The target was a DJ-1/PfpI domain-containing protein from an Alphaproteobacteria bacterium.

Target sequence: MLVLPGGVKALEKLRQEKHVPAFIARWNERRKPIASTCHGAQLLISAKVAKGRKLSAYYSIEDDVNNAGAQYVNAPFVVDGNLVSSPHYQWMGEWMNAAIDLARKA

Starting nanobody sequence: QVQLQESGGGLVQAGGSLRLSCAASGSTFGISNMGWYRQAPGKQRELLASIDKKGGAVYADSVKDRFTISRDNAKNTVYLQINSLKPEDTAVYYCNSFKMIDEDEAYQYWGQGTQVTVSS

Predicted starting complex, target first:
């Protein structure tokens, strides 16, 4: 399972490293489980794997998610195929339980 | 402060249905987003469904085909229709209200719960 945590400063650097978005794209091409939270969706956008998906993310990047061709959903967690996403660490328990359930099915 | 009261639980045979209700009272600012959880003995509380103020609903994968969340904003009430019940659905069911205030001030309010018991 690939976990994309929050952290704006780390994500700003990681999304500029060509190998990071490329790895995420290959992971998603294999339909392997991805769990993203908060700003972690910025890596999904840079990897070009957000288009056509329902997902949640940090509240301030709703427009970024929508403009990337995804559907932003404000909920404790959102399951869309191999992707489980959540907007905020207040939902860490709910998000991680859903991600573990997804990984057990994969 | 928001106060939540669940109702509609009880004893039901496997394959049966129940409609749970959660009435909200107190501050009107506290009912923007609503959720249903359950907790079986010896297990952690799990989120089953949530619904935003516009009616957008999401579900846990385990219940998505059997449970339906809905809301009546005029009555400040949220519902959970629980169908095709199994003994494994036996739990205390909790209503919760949560609001997102500037992301760092999110709060949750909980009801006292309603028991659902499914006999085989």
């Amino acid at each position: 399972m690939l976990v994309l945590p929050g952290g704006v400063k780390a994500l700003e650097k990681l999304r500029q490293e060509k190998h990071v978005p490329a790895f995420i794209a290959r992971w998603n091409e294999r339909r392997k489980p991805i769990a993203s939270t908060c700003h972690g969706a910025q890596l999904l956008i840079s990897a070009k794997v957000a288009k056509g998906r329902k997902l949640s993310a940090y509240y301030s990047i709703e427009d970024d998610v929508n403009n990337a061709g995804a559907q932003y959903v404000n909920a404790p967690f959102v399951v869309d195929g191999n992707l489980v996403s959540s907007p905020h660490y207040q939902w860490m328990g709910e998000w991680m339980n859903a991600a573990i359930d997804l990984a057990r099915k994969a | 402060q928001v106060q939540l009261q669940e109702s509609g639980g009880g004893l039901v045979q496997a394959g049966g249905s129940l409609r749970l209700s959660c009435a909200a009272s107190g501050s009107t600012f506290g009912i923007s987003n609503m959720g249903w959880y359950r907790q079986a003995p010896g297990k952690q509380r799990e989120l089953l469904a949530s619904i935003d103020k516009k009616g957008g609903a999401v579900y846990a994968d385990s219940v998505k085909d059997r449970f339906t969340i809905s809301r009546d904003n005029a009555k400040n009430t949220v519902y959970l229709q629980i169908n095709s019940l199994k003994p494994e659905d036996t739990a205390v069911y909790y209503c919760n209200s949560f609001k997102m205030i500037d992301e760092d001030e999110a709060y949750q309010y909980w009801g006292q719960g309603t028991q659902v018991t499914v006999s085989s």

All structures and binding outcomes here were predicted by computer rather than measured.

## Variant 1: N33->T

Binder N33, in CDR1 (numbering is sequential along each chain), had no stable target contact. The N33->T variant's predicted affinity decreased. It could not be placed reliably on the target, leaving the cause unclear, and the starting design remained the current lead.

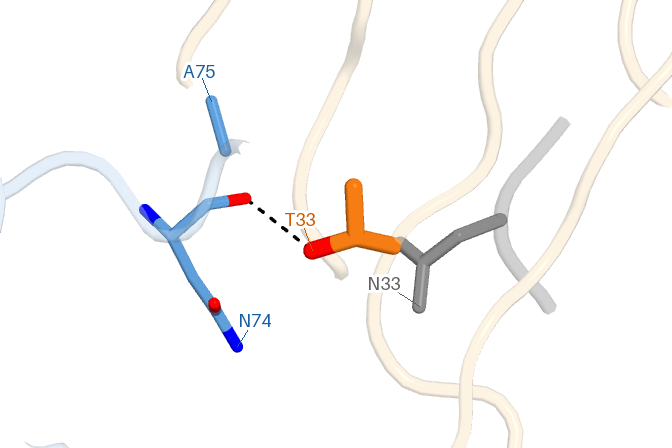
N33->T near target N74 and A75, with the old side chain gray, the new one orange and target residues blue. These views use one predicted model apiece and draw its polar contacts as dashes; only those that persist from model to model count as bonds in the text.

## Variant 2: Y59->I

The binder's Y59, in CDR2, grazed target F77. Against the current lead, Y59->I was predicted to make a poorer binder. No dependable pose emerged to explain why.

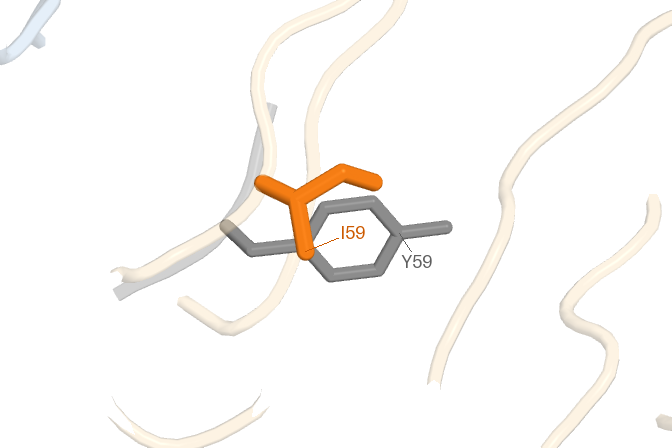
The binder's Y59->I change, with no target residue near enough to draw.

## Variant 3: S50->L and M100->F

Binder S50 (CDR2) rested on target P76, and M100 (CDR3) on target Y59, Q90 and W91. Set against the current lead, the variant's modelled binding was judged far worse. Its placement was uncertain; either bulkier side chain may have crowded the interface.

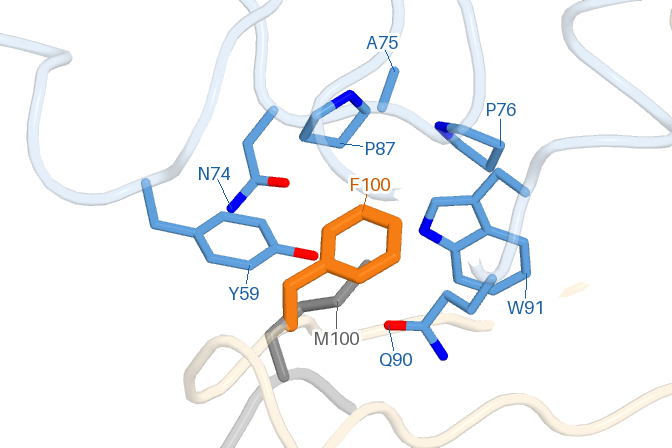
M100->F among target Y59, P76, Q90 and W91.

## Variant 4: G56->N and D104->Y

Binder G56 (CDR2) had no lasting contact, and D104 (CDR3) only brushed target H88. Computationally, this variant bound more favorably than the current lead, and replaced it.

The binder shifted position. N56 met target V73, and Y104 made a backbone hydrogen bond to target Y89. Binder D52 gained a hydrogen bond to the target's N74 backbone, and binder K54 a salt bridge to target E62, while the bridge from binder D61 to target K105 was lost. The new polar contacts may explain the gain, but neither change was tested alone.

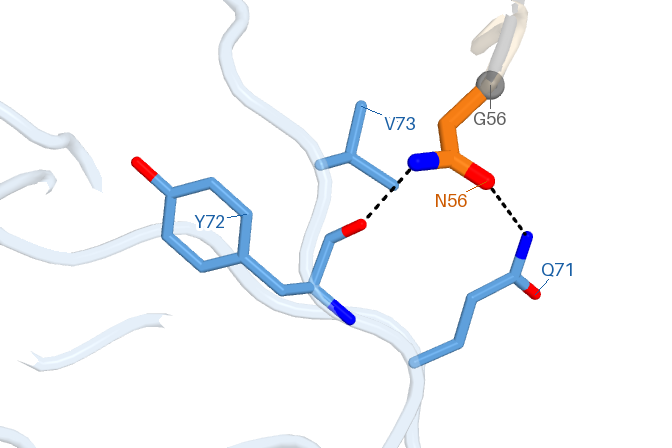
G56->N beside target Q71, Y72 and V73, with the old binder laid onto the new pose.

## Variant 5: N33->T

In the shifted pose, binder N33 hydrogen-bonded to the backbone of target N74. With N33->T, the current lead was predicted to be outperformed, and the change was kept.

T33 preserved that bond, while binder F98 lost contact with target H88 and Q90, so the contacts did not explain the gain. The same change had hurt earlier, suggesting that its value depended on the pose.

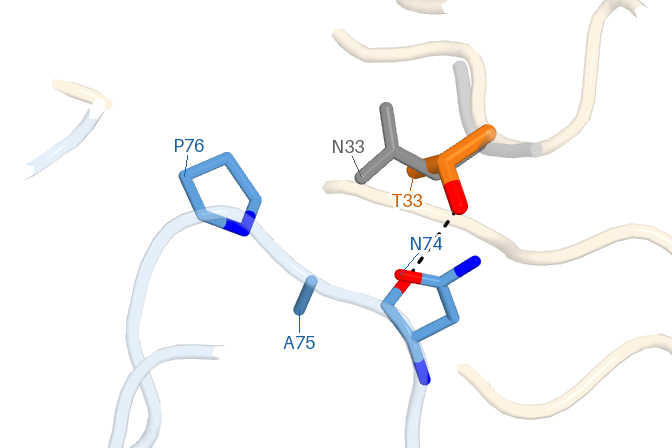
N33->T beside target N74, A75 and P76.

## Variant 6: A106->L

Binder A106 (CDR3) lay against target H88 and Q90. Introducing A106->L lowered predicted binding. Leucine also reached target W91, but binder Y37 and V58 lost their packing against target E94 and V73, respectively. The added bulk may have disturbed the fit elsewhere.

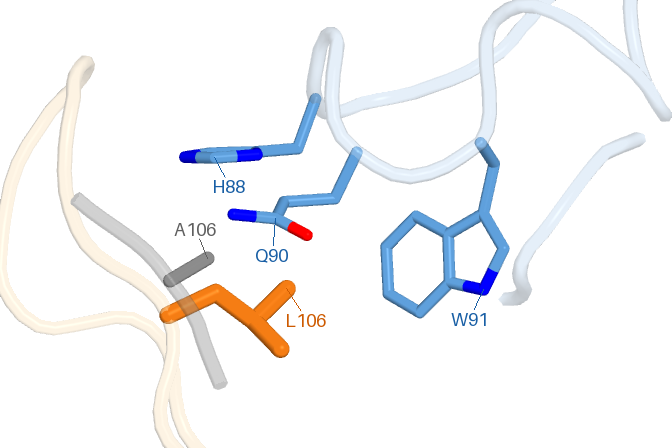
A106->L with target H88, Q90 and W91.

## Variant 7: Q108->N

Binder Q108 (CDR3) leaned on target W91. The Q108->N variant's computed affinity fell. Asparagine kept that contact and hydrogen-bonded to target Q90, but binder Y37 parted from target E94, and binder A106 stopped packing against target H88. Here, the new bond apparently did not offset the losses.

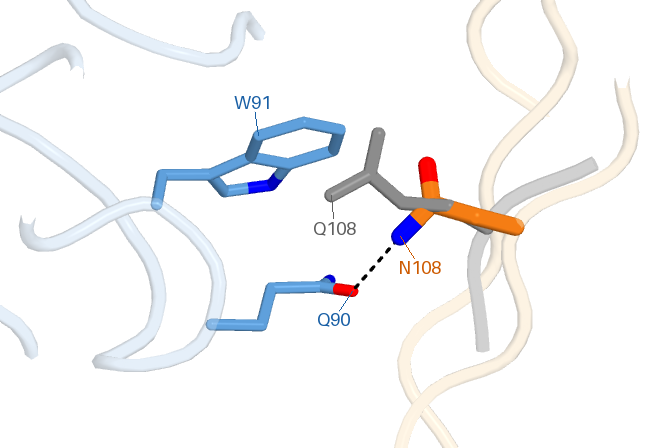
Q108->N next to target Q90 and W91.

## Variant 8: V58->M and E105->I

Binder V58 (CDR2) touched target V73 and V78, while E105 (CDR3) skimmed target H88. Together, the changes were predicted to leave a far poorer binder than the current lead. No reliable pose resulted. Methionine may have been too long for the valine patch, or the lost charge may have mattered.

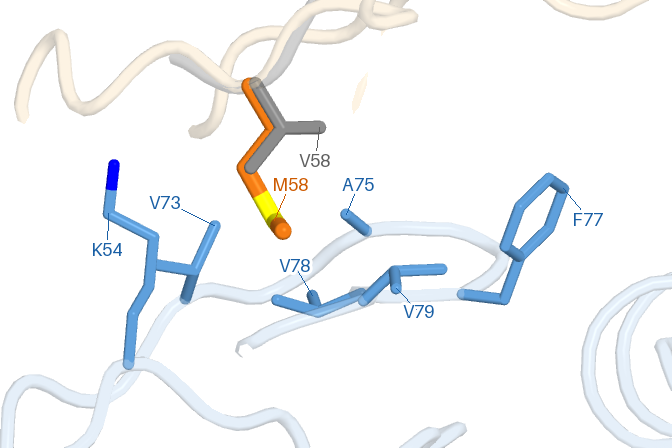
V58->M near target V73 and V78, with the variant laid onto the earlier design's pose.

## Variant 9: M100->H and D102->Y

In CDR3, M100 nestled against target Y58, Y59, P87 and H88, and D102 made a backbone hydrogen bond to target H88. Compared with the current lead, the variant's modelled binding was judged worse.

H100 touched only target Y59, and Y102 found no stable partner. Binder E103 and Y104 also lost backbone hydrogen bonds to target H88 and Y89, suggesting that one or both new rings unseated the loop.

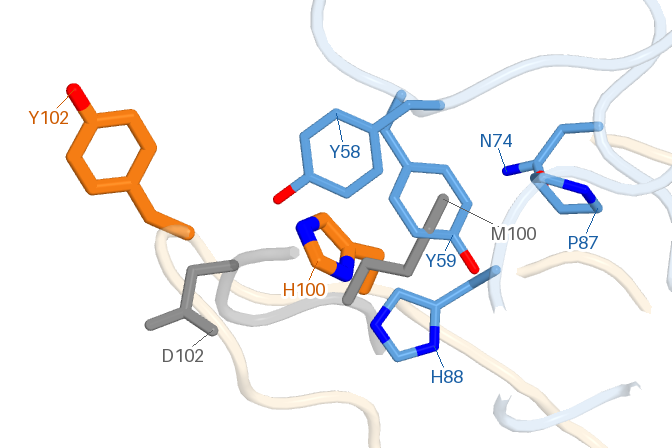
M100->H and D102->Y near target Y58, Y59, P87 and H88.

## Variant 10: F98->L

Binder F98 (CDR3) spanned target N74, A75, P76 and W91. Computationally, the F98->L binder bound far less favorably than the current lead.

Leucine reached only target Q90 and W91. Despite some new contacts elsewhere, binder N56 lost hydrogen bonds to target Q71 and Y72. The broad aromatic ring probably filled space that leucine could not.

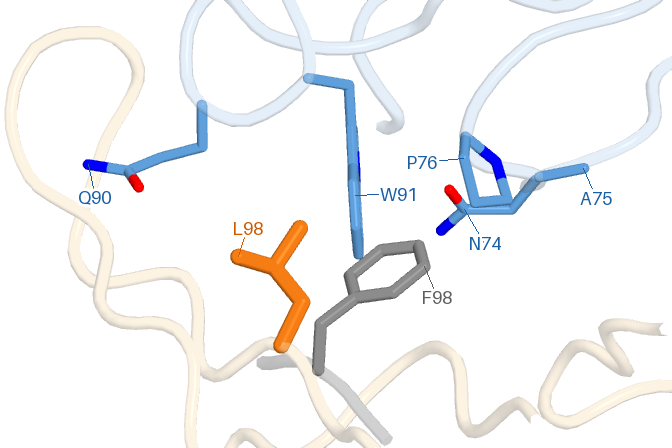
F98->L among target N74, A75, P76, Q90 and W91.

## Variant 11: D52->L

Binder D52 (CDR2) sat against target N74 and hydrogen-bonded to its backbone. Faced with D52->L, the current lead was predicted to remain much the better binder. The variant's pose was uncertain, but leucine's side chain cannot accept a hydrogen bond, a likely reason for the drop.

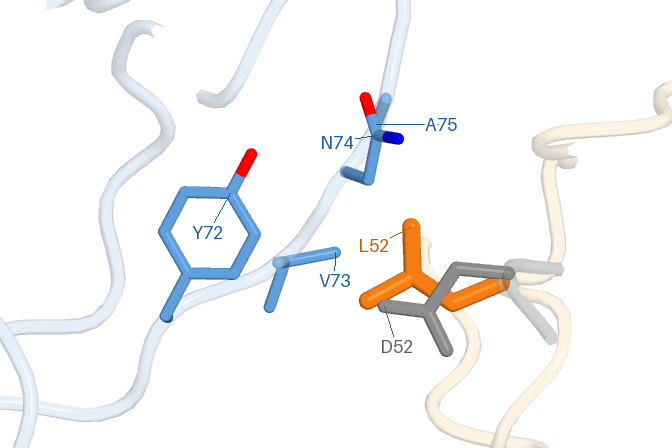
D52->L near target V73 and N74, with the variant laid onto the earlier design's pose.

## Variant 12: D52->N and M100->Y

Binder D52 held the target's N74 backbone, and M100 contacted target Y58, Y59, P87 and H88. Introducing both changes sharply lowered predicted binding. With no trustworthy pose, the cause stayed open: asparagine may have been a weaker acceptor, or tyrosine too bulky.

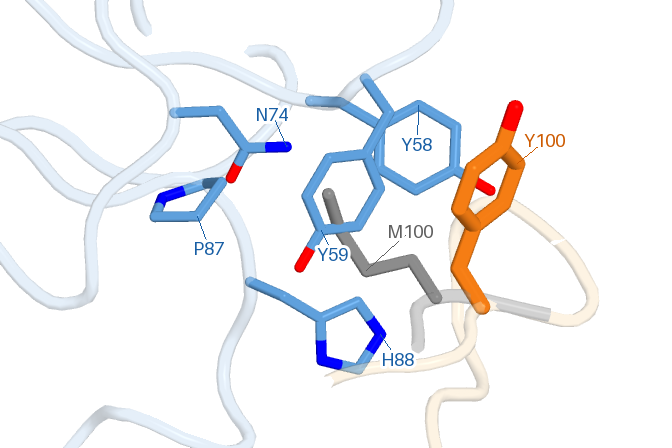
M100->Y among target Y58, Y59, N74, P87 and H88.

## Variant 13: I101->L and D102->F

Binder I101 and D102, in CDR3, made backbone hydrogen bonds to target Y59 and H88, respectively. The variant's predicted affinity decreased greatly.

Neither new residue kept a stable contact, and binder M100 and E103 lost their packing against target Y58. Side chains influence loop shape, which may be why even backbone bonds disappeared.

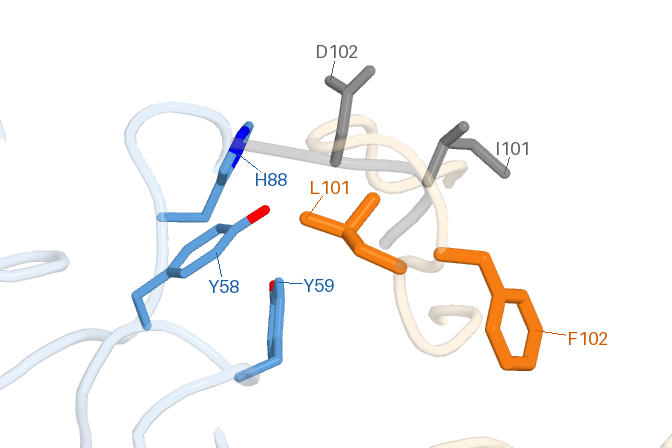
I101->L and D102->F near target Y58, Y59 and H88.

## Variant 14: M100->E and Q108->N

Binder M100 lay against target Y58, Y59, P87 and H88, and binder Q108 against target W91. The pair was predicted to make a better binder than the current lead, and both changes were carried forward.

E100 touched target Y59 and H88 and hydrogen-bonded to target N74, while N108 stayed on W91. Binder T33 gained another bond to N74 and binder N96 reached W91, although binder Y37 left target E94. Since Q108->N alone had hurt, glutamate probably drove the gain, by itself or in combination. It is flexible like methionine but ends in a strong hydrogen-bond acceptor.

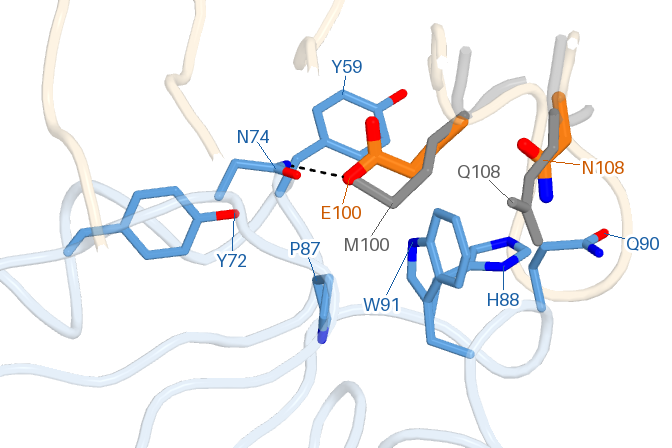
M100->E and Q108->N with target Y59, N74, H88 and W91.

## Variant 15: K99->R

Binder K99 (CDR3) made only glancing contact with target Y59. The variant's modelled binding was judged about equivalent to that of the current lead, which was retained. Arginine kept the positive charge and had no stable contact, so the interface probably changed little.

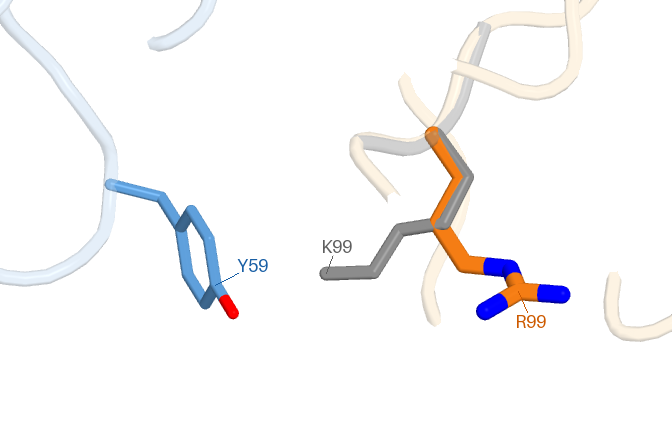
K99->R near target Y59.

## Variant 16: G30->S and A106->L

Binder G30 (CDR1) had no regular partner, and A106 scarcely reached target H88. Computationally, the variant compared very unfavorably with the current lead as a binder.

S30 remained unengaged and L106 met target Q90. Binder F98 gained contacts, but binder T33 lost packing and a hydrogen bond to target N74. Leucine's bulk was a plausible cause, given variant 6, though G30->S could have contributed.

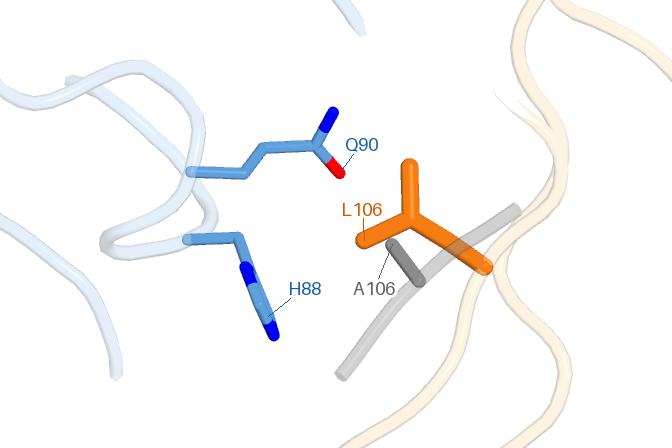
A106->L beside target H88 and Q90.

## What this target wants

The best design was variant 14, carrying N33->T, G56->N, M100->E, D104->Y and Q108->N. It was predicted to bind far better than the starting nanobody, with a confidently modelled interface.

Final sequence: QVQLQESGGGLVQAGGSLRLSCAASGSTFGISTMGWYRQAPGKQRELLASIDKKGNAVYADSVKDRFTISRDNAKNTVYLQINSLKPEDTAVYYCNSFKEIDEYEAYNYWGQGTQVTVSS

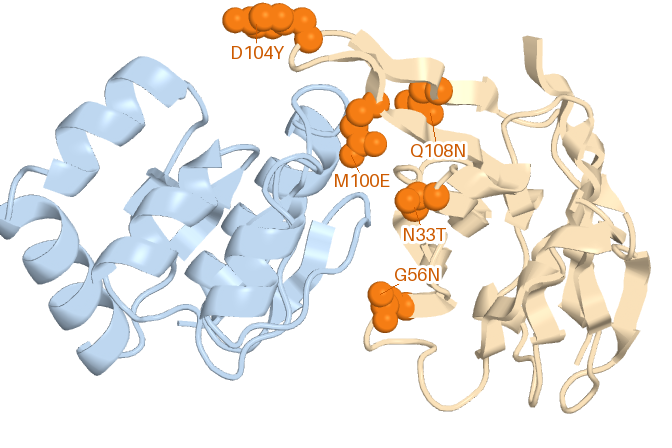
The final complex, with the target pale blue, the binder pale orange and side chains that differ from the start as orange spheres.

The predictions favored polar partners around target N74: threonine at binder position 33, aspartate at 52 and glutamate at 100. They also favored an aromatic ring at binder 98, which joined N96, N108 and W110 against target W91. Binder D102, E103 and E105 held target H88 through backbone hydrogen bonds, and binder K54 paired with target E62. Binder N56 and Y104 were supported only as a pair.

The predictions disfavored leucine at binder 52, 98 and 106, where alanine fared better. Every variant with a ring at binder 100 or 102 also fared worse, although each carried a second change.